# Redesigning a minibinder against a cadherin-like domain-containing protein

Our target is a cadherin-like domain-containing protein from *Vibrio parahaemolyticus*.

Target sequence: QLLANSSDVEGEVAIDSVNYSGADGVFQDNGDGTYTFSPNENFNGEVSLDVVVVDEDGATDSTTAGITVLEVNDPPIAGATSYSVNEDEVIIFTKEQLLAQSSDVEGDVSLESVSYSGSDGILTANDDGTYSFAPNENFNGGVSLDVVVADEDGATATTNANIDVLPVNDAPVSGD

Starting binder sequence: ERKVKRFRAEFTAKSPTRKIVITFEADADKKEKAKEIAEAIEEALGIGFAAQGFTFEMTSFTEEEVEED

In silico complex, binder last:
């Protein structure tokens, strides 16, 4: 007849308690089997939590969890990008292209600004988050856009998007 | 020489300004038990780190033999 003894759980282990007796952070028991550790604002270093685990039979075991706190506040690394476009054609950039040489920032690098202070074309920010550069008619040569990247704590770095506008054949003009 | 197996789990919590590495080590003869403990620790701490704006994940789980004593 019965069945209630079919609790063939696969050796479940739960946390019985976690304790912290140090002074390098705030430790809270959330009351639902989870815990919050908040390192002090300027603390970098190591702390240790005392952990008691319990299995399905109520047997307990004690262990420790070491915590190493590191601060990450390096500014982003911004690298120049390079492109080419034929004269009289428009080139379109994605945010991802403009950021492609910016690296080592924990995936939090964002595009702070793109600008152009020259007079050899028009830079437009498009509604879809891309950018367009339209060289002036019949212009060829080098153009440099100013690119500023940022991380979430406001640190910035600058670089360029360099565009080589390539010549195309013009119709000859005959003087008499 | 006496040797034991030491299991080491590593968890990483990241925010824009901080990186927190949590390590757990256990000497055990069964990998599955050590991994269950590591996963229980991950669950117990992960929600608290997520509530503070960290991402949180187990980034390694390894085994080595060490000398006892």
């Amino acid at each position: 007849q019965l069945l209630a003894n079919s609790s063939d759980v696969e050796g479940e282990v739960a946390i019985d308690s976690v304790n912290y007796s140090g002074a390098d952070g705030v430790f809270q028991d959330n009351g639902d089997g989870t815990y919050t550790f908040s390192p002090n604002e300027n603390f970098n270093g190591e702390v240790s939590l005392d952990v008691v685990v319990v299995d399905e039979d109520g047997a307990t075991d004690s262990t420790t969890a070491g915590i190493t706190v590191l601060e990450v506040n390096d500014p982003p690394i911004a690298g120049a990008t390079s492109y080419s476009v034929n004269e009289d054609e428009v080139i379109i950039f994605t945010k991802e292209q403009l950021l492609a040489q910016s690296s080592d920032v924990e995936g939090d690098v964002s595009l702070e600004s793109v600008s152009y202070s020259g007079s050899d074309g028009i830079l437009t920010a498009n509604d879809d988050g891309t950018y367009s550069f339209a060289p002036n008619e019949n212009f060829n040569g080098g153009v440099s856009l100013d690119v500023v990247v940022a991380d979430e704590d406001g640190a910035t770095a600058t670089t360029n998007a360099n565009i080589d506008v390539l010549p195309v054949n013009d119709a000859p003009v005959s003087g008499d | 020489e006496r040797k034991v197996k030491r299991f080491r789990a590593e968890f990483t919590a990241k925010s824009p300004t901080r990186k927190i590495v949590i390590t757990f080590e256990a000497d055990a003869d069964k990998k599955e038990k050590a991994k269950e403990i590591a996963e229980a620790i991950e669950e117990a701490l992960g929600i608290g780190f997520a509530a503070q704006g960290f991402t949180f994940e187990m980034t390694s789980f390894t085994e080595e033999e060490v000398e006892e004593d």

Nothing here is measured: every structure and every outcome is a computed prediction.

## K19A

We begin with K19A, on the binder's second strand. The lysine lies against target L70, and their backbones share a hydrogen bond.

This variant should bind about as well as the baseline, our best design so far, so we keep the starting sequence. Alanine gives up the packing but holds the hydrogen bond, which suggests that the backbone matters more here than the side chain.

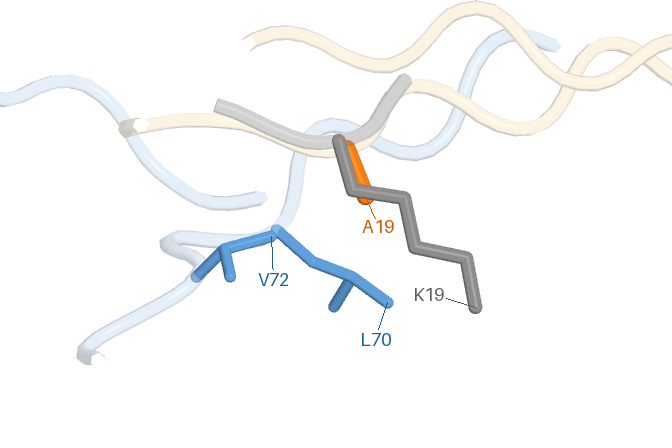
K19A beside target L70 and V72, with the old side chain in gray, the new one in orange and target residues in blue. These views use one predicted model apiece and draw its polar contacts as dashes; only those that persist from model to model count as bonds in the text.

## R18W

Next door, we try R18W. The arginine hydrogen-bonds to the backbone of target loop residues N40, E41 and F43.

The variant shows poorer predicted binding, and arginine stays. The tryptophan cannot be placed with confidence, so we have no new contacts to interpret. A likely problem is that its single ring NH cannot replace arginine's fan of hydrogen-bond donors.

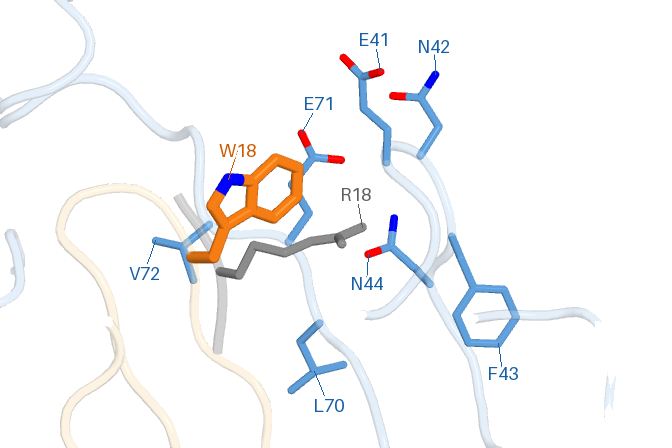
R18W laid onto the earlier design's pose, with target E41 to N44 and L70 to V72.

## T17A+K19Y

Now take a pair, T17A+K19Y. Binder T17 sits in a loop, just brushing target E71 and V72, while K19 rests on target L70.

In the prediction, the pair roughly matches the baseline and is set aside. Alanine only grazes target V72 and D153, and tyrosine keeps both the packing and the backbone bond with L70. The new residues seem to do much the same job as the old.

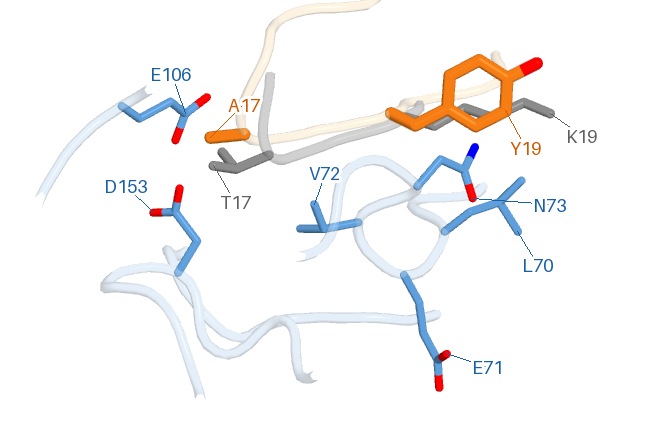
T17A+K19Y, with target L70 to N73, E106 and D153.

## R18Y

With R18Y, we return to the arginine that bonds to the target backbone at N40, E41 and F43.

Predicted affinity turns out lower, and the change is dropped. Tyrosine leans on target E71 and makes none of those bonds. Two aromatic replacements have now fallen short, so we can infer that this loop prefers arginine's hydrogen bonding to a ring.

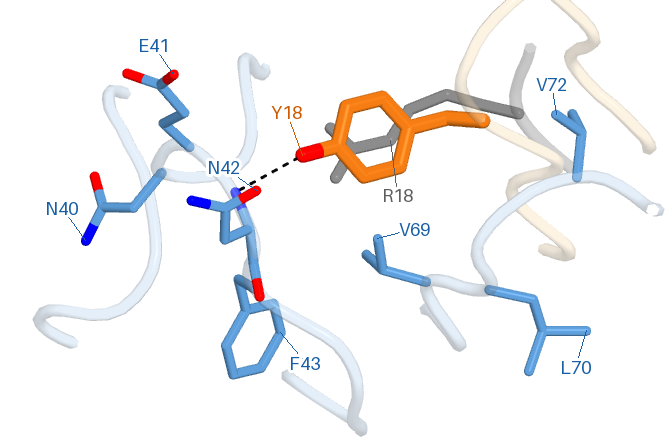
R18Y among target N40 to F43, V69, L70 and V72.

## I41F

Let's move to the binder's first helix for I41F. The isoleucine scarcely reaches target I15 and V51.

The model says I41F strengthens the interface, and it becomes our baseline. Phenylalanine packs against target I15, V51 and A65, probably filling a hydrophobic space that isoleucine leaves partly empty. Other binder residues adjust: F24 gains target V51 and A65, and L45 gains target Y35, while A40 loses target I15 and Q52 loses target T36.

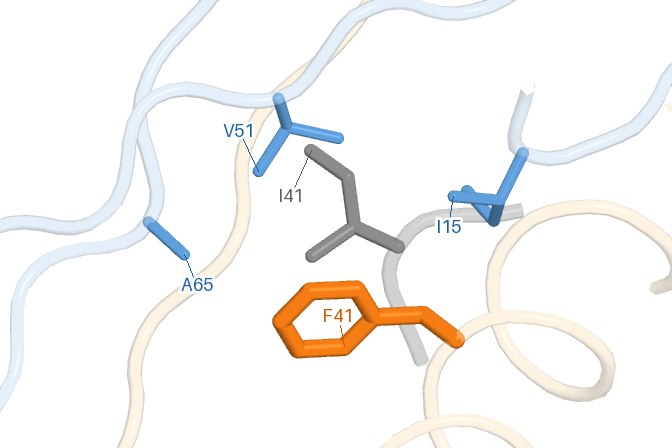
I41F with target I15, V51 and A65.

## I20M+A26K

Both changes in I20M+A26K lie on the second strand. Binder I20 sits against target P39 and V69, while A26 makes only glancing contact with target T63.

This variant should bind more tightly than the baseline, and we carry both changes forward. Methionine keeps the old partners and adds target F37 and I67. Lysine lies along target V53 and D61, forming a salt bridge with the latter, and binder Q52 regains target T36. Broader hydrophobic packing and charge pairing could each help, but the changes arrive together, so we cannot divide the credit.

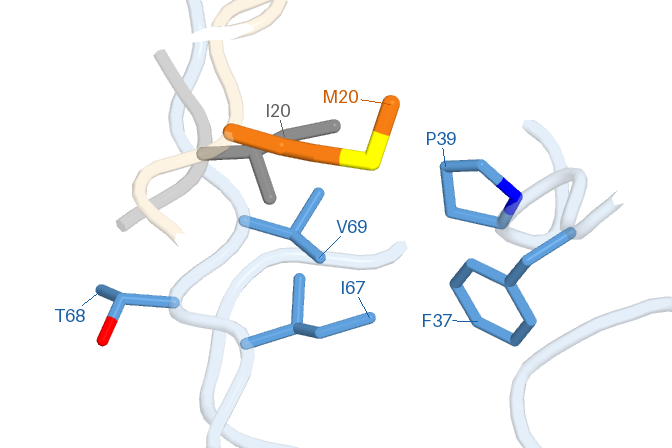
I20M with target F37, P39 and I67 to V69.

## T23V

On the same strand, T23V swaps a hydroxyl for a methyl group. The threonine pairs with target G66, backbone to backbone.

The variant shows essentially unchanged binding in the model, so T23 stays. Valine makes the same bond. Both residues are beta-branched and comfortable in strands, which may explain the tolerance.

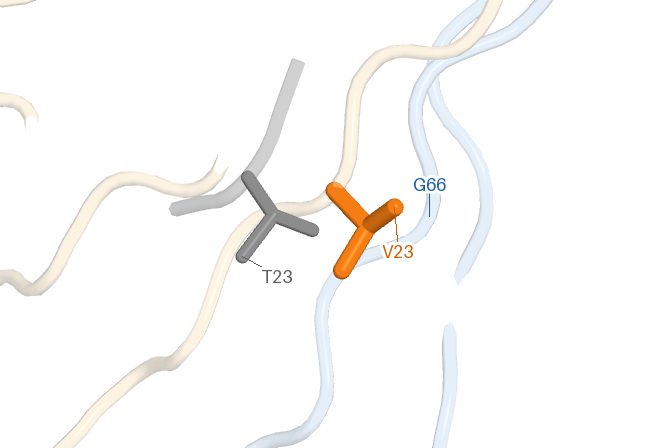
T23V opposite target G66.

## T17K

T17K puts a positive charge in the binder's loop. In the current baseline, T17 shares a backbone hydrogen bond with target V72.

Set against the baseline, the prediction comes out about level, and we keep threonine. Lysine preserves the backbone bond, but its side chain apparently finds no useful partner.

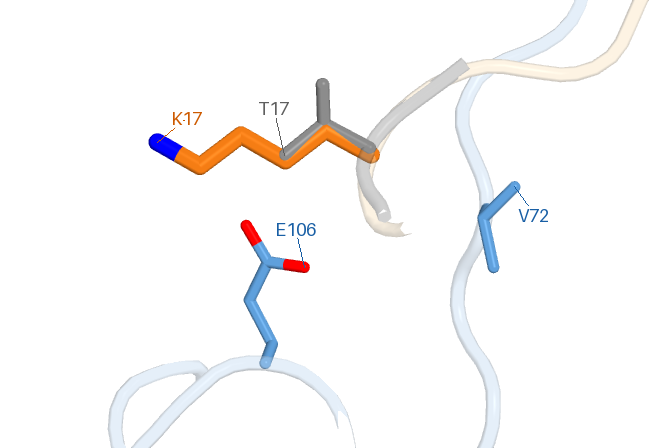
T17K near target V72 and E106.

## L45M

Back on the helix, L45M replaces a leucine that rests against target Y35.

Computed affinity turns out about the same, and leucine stays. Methionine touches target V18 and L49 instead of Y35, which looks like an even trade of hydrophobic contacts.

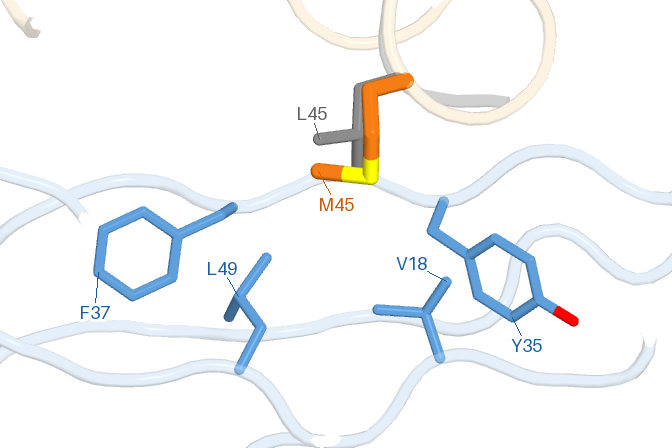
L45M with target V18, Y35, F37 and L49.

## T17K+L45M

What happens when we combine them as T17K+L45M? Remember that T17 bonds to the backbone of target V72, and L45 touches target Y35.

The model says the pair leaves the interface about as strong as before, so neither change is kept. Lysine holds the backbone bond and now touches target E106, while methionine contacts target Y35 and L49. An added contact, then, need not improve predicted binding.

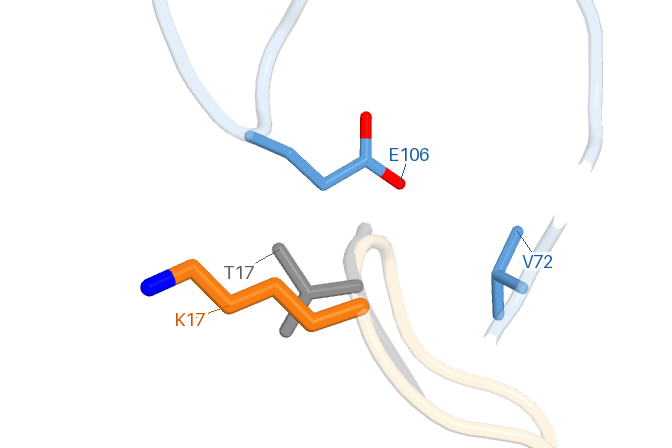
T17K in the T17K+L45M variant, with target V72 and E106.

## K14P

K14P takes us to the binder's first strand, where the lysine forms a salt bridge with target D153.

This variant should bind far less tightly than the baseline, and we discard it. Proline has no lasting contact with the target, and the losses spread: binder M20 loses target F37, F24 loses target A65, and K26 loses target V53. Proline lacks a backbone NH and fits poorly within strands, so beyond removing the salt bridge, it may distort the sheet that positions those residues.

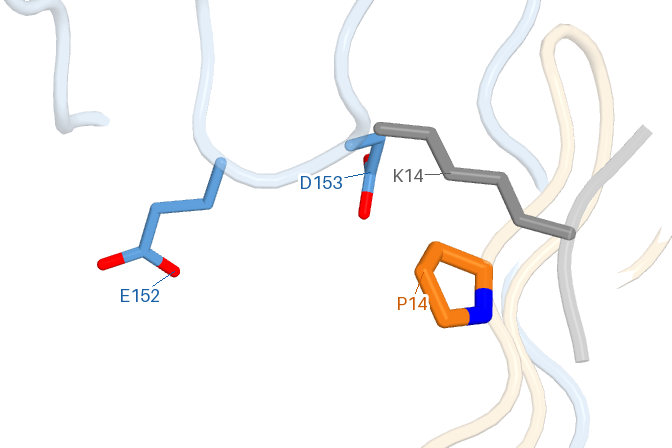
K14P near target E152 and D153.

## K19H

For K19H, look at the lysine's current surroundings. It bonds to the backbone of target L70, lies against L70 and V72, and forms a salt bridge with target D153.

The variant shows about the same predicted binding, and lysine stays. Histidine retains only the L70 interactions, and binder T17 loses its backbone bond to target V72. As with alanine and tyrosine, the backbone pairing at position 19 survives, and that is probably what counts.

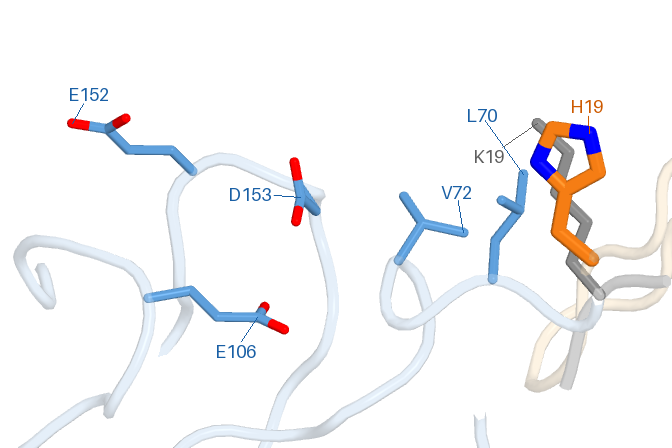
K19H with target L70, V72, E106, E152 and D153.

## V21N

V21N brings a polar side chain to the second strand, where the valine's backbone pairs with target T68.

By prediction, it roughly ties with the baseline, and we keep valine. Asparagine maintains the hydrogen bond, although binder K19 stops packing against target L70. This position, too, appears to work mainly through its backbone.

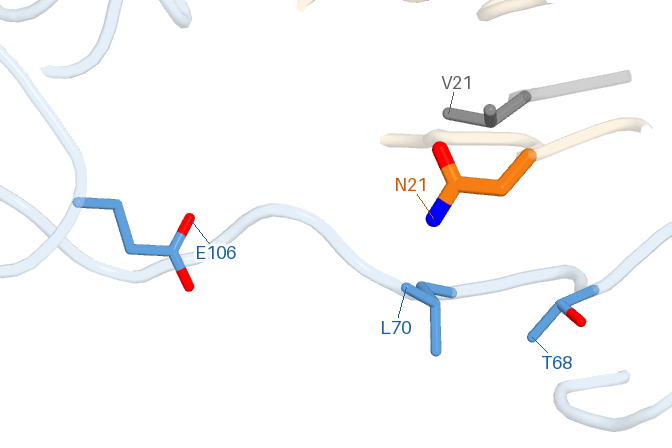
V21N with target T68, L70 and E106.

## I37Y

On the helix, I37Y places an aromatic ring where isoleucine contacts target V13 and V53.

Predicted affinity turns out higher, and this becomes the baseline. Tyrosine touches the same two valines. Binder F24 gains target V53 but loses V51 and A65, and binder L45 loses target Y35. These contacts alone don't explain the gain, though the broad ring may cover the valines more fully.

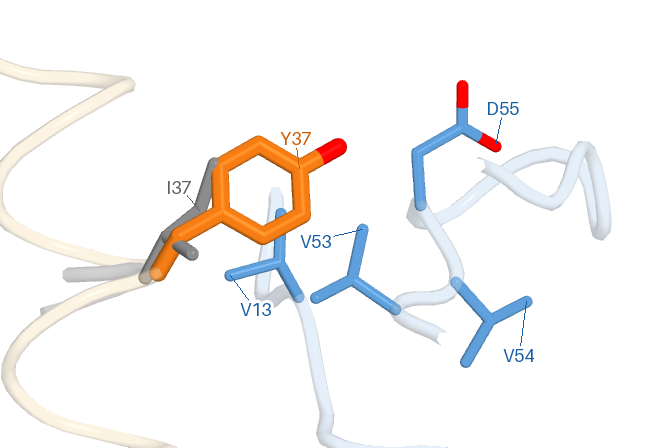
I37Y with target V13, V53, V54 and D55.

## V21I+Y37F

V21I+Y37F enlarges a strand residue and removes the tyrosine's hydroxyl. Binder V21 pairs with the backbone of target T68, and Y37 covers target V13 and V53.

The model says interface strength is about unchanged, so the baseline stands. Isoleucine keeps the backbone bond, and phenylalanine contacts target V13, V53, V54 and D55. The ring may therefore matter more than the hydroxyl, although we never see Y37F alone.

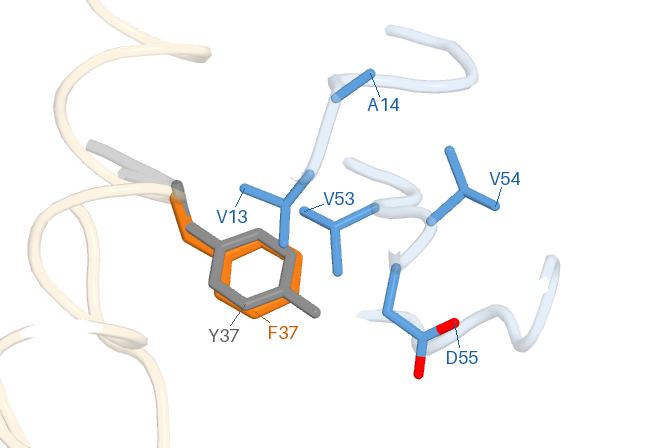
Y37F with target V13, A14 and V53 to D55.

## I20M+A26K+I37Y+I41F

Our best design overall carries I20M+A26K+I37Y+I41F. It is predicted to bind far better than the start, and its interface is modelled with confidence.

Final binder sequence: ERKVKRFRAEFTAKSPTRKMVITFEKDADKKEKAKEYAEAFEEALGIGFAAQGFTFEMTSFTEEEVEED

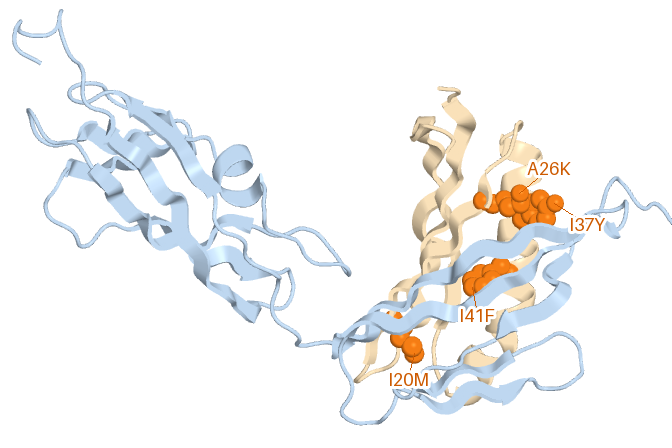
The whole final complex, with the target in pale blue, the binder in pale orange and the side chains changed by I20M+A26K+I37Y+I41F as orange spheres.

So what does this target want? The predictions favor a binder strand that pairs along target G66, T68 and L70. Binder positions 23, 21 and 19 supply those bonds through their backbones and tolerate every replacement tried.

They also favor large hydrophobic side chains on the helix: phenylalanine at binder position 41, against target I15, V51 and A65, and an aromatic ring at 37, over target V13 and V53. On the strand, methionine at 20 and lysine at 26 are favored as a pair, one reaching the patch around target F37 and I67, the other meeting target D61. Binder A44 and Q52, never varied, add hydrogen bonds to the target strand running from Y35 to S38.

Finally, the predictions favor keeping arginine at binder position 18 to bond with the backbone of the target's loop. They argue against aromatic replacements there, and most strongly against proline at binder position 14.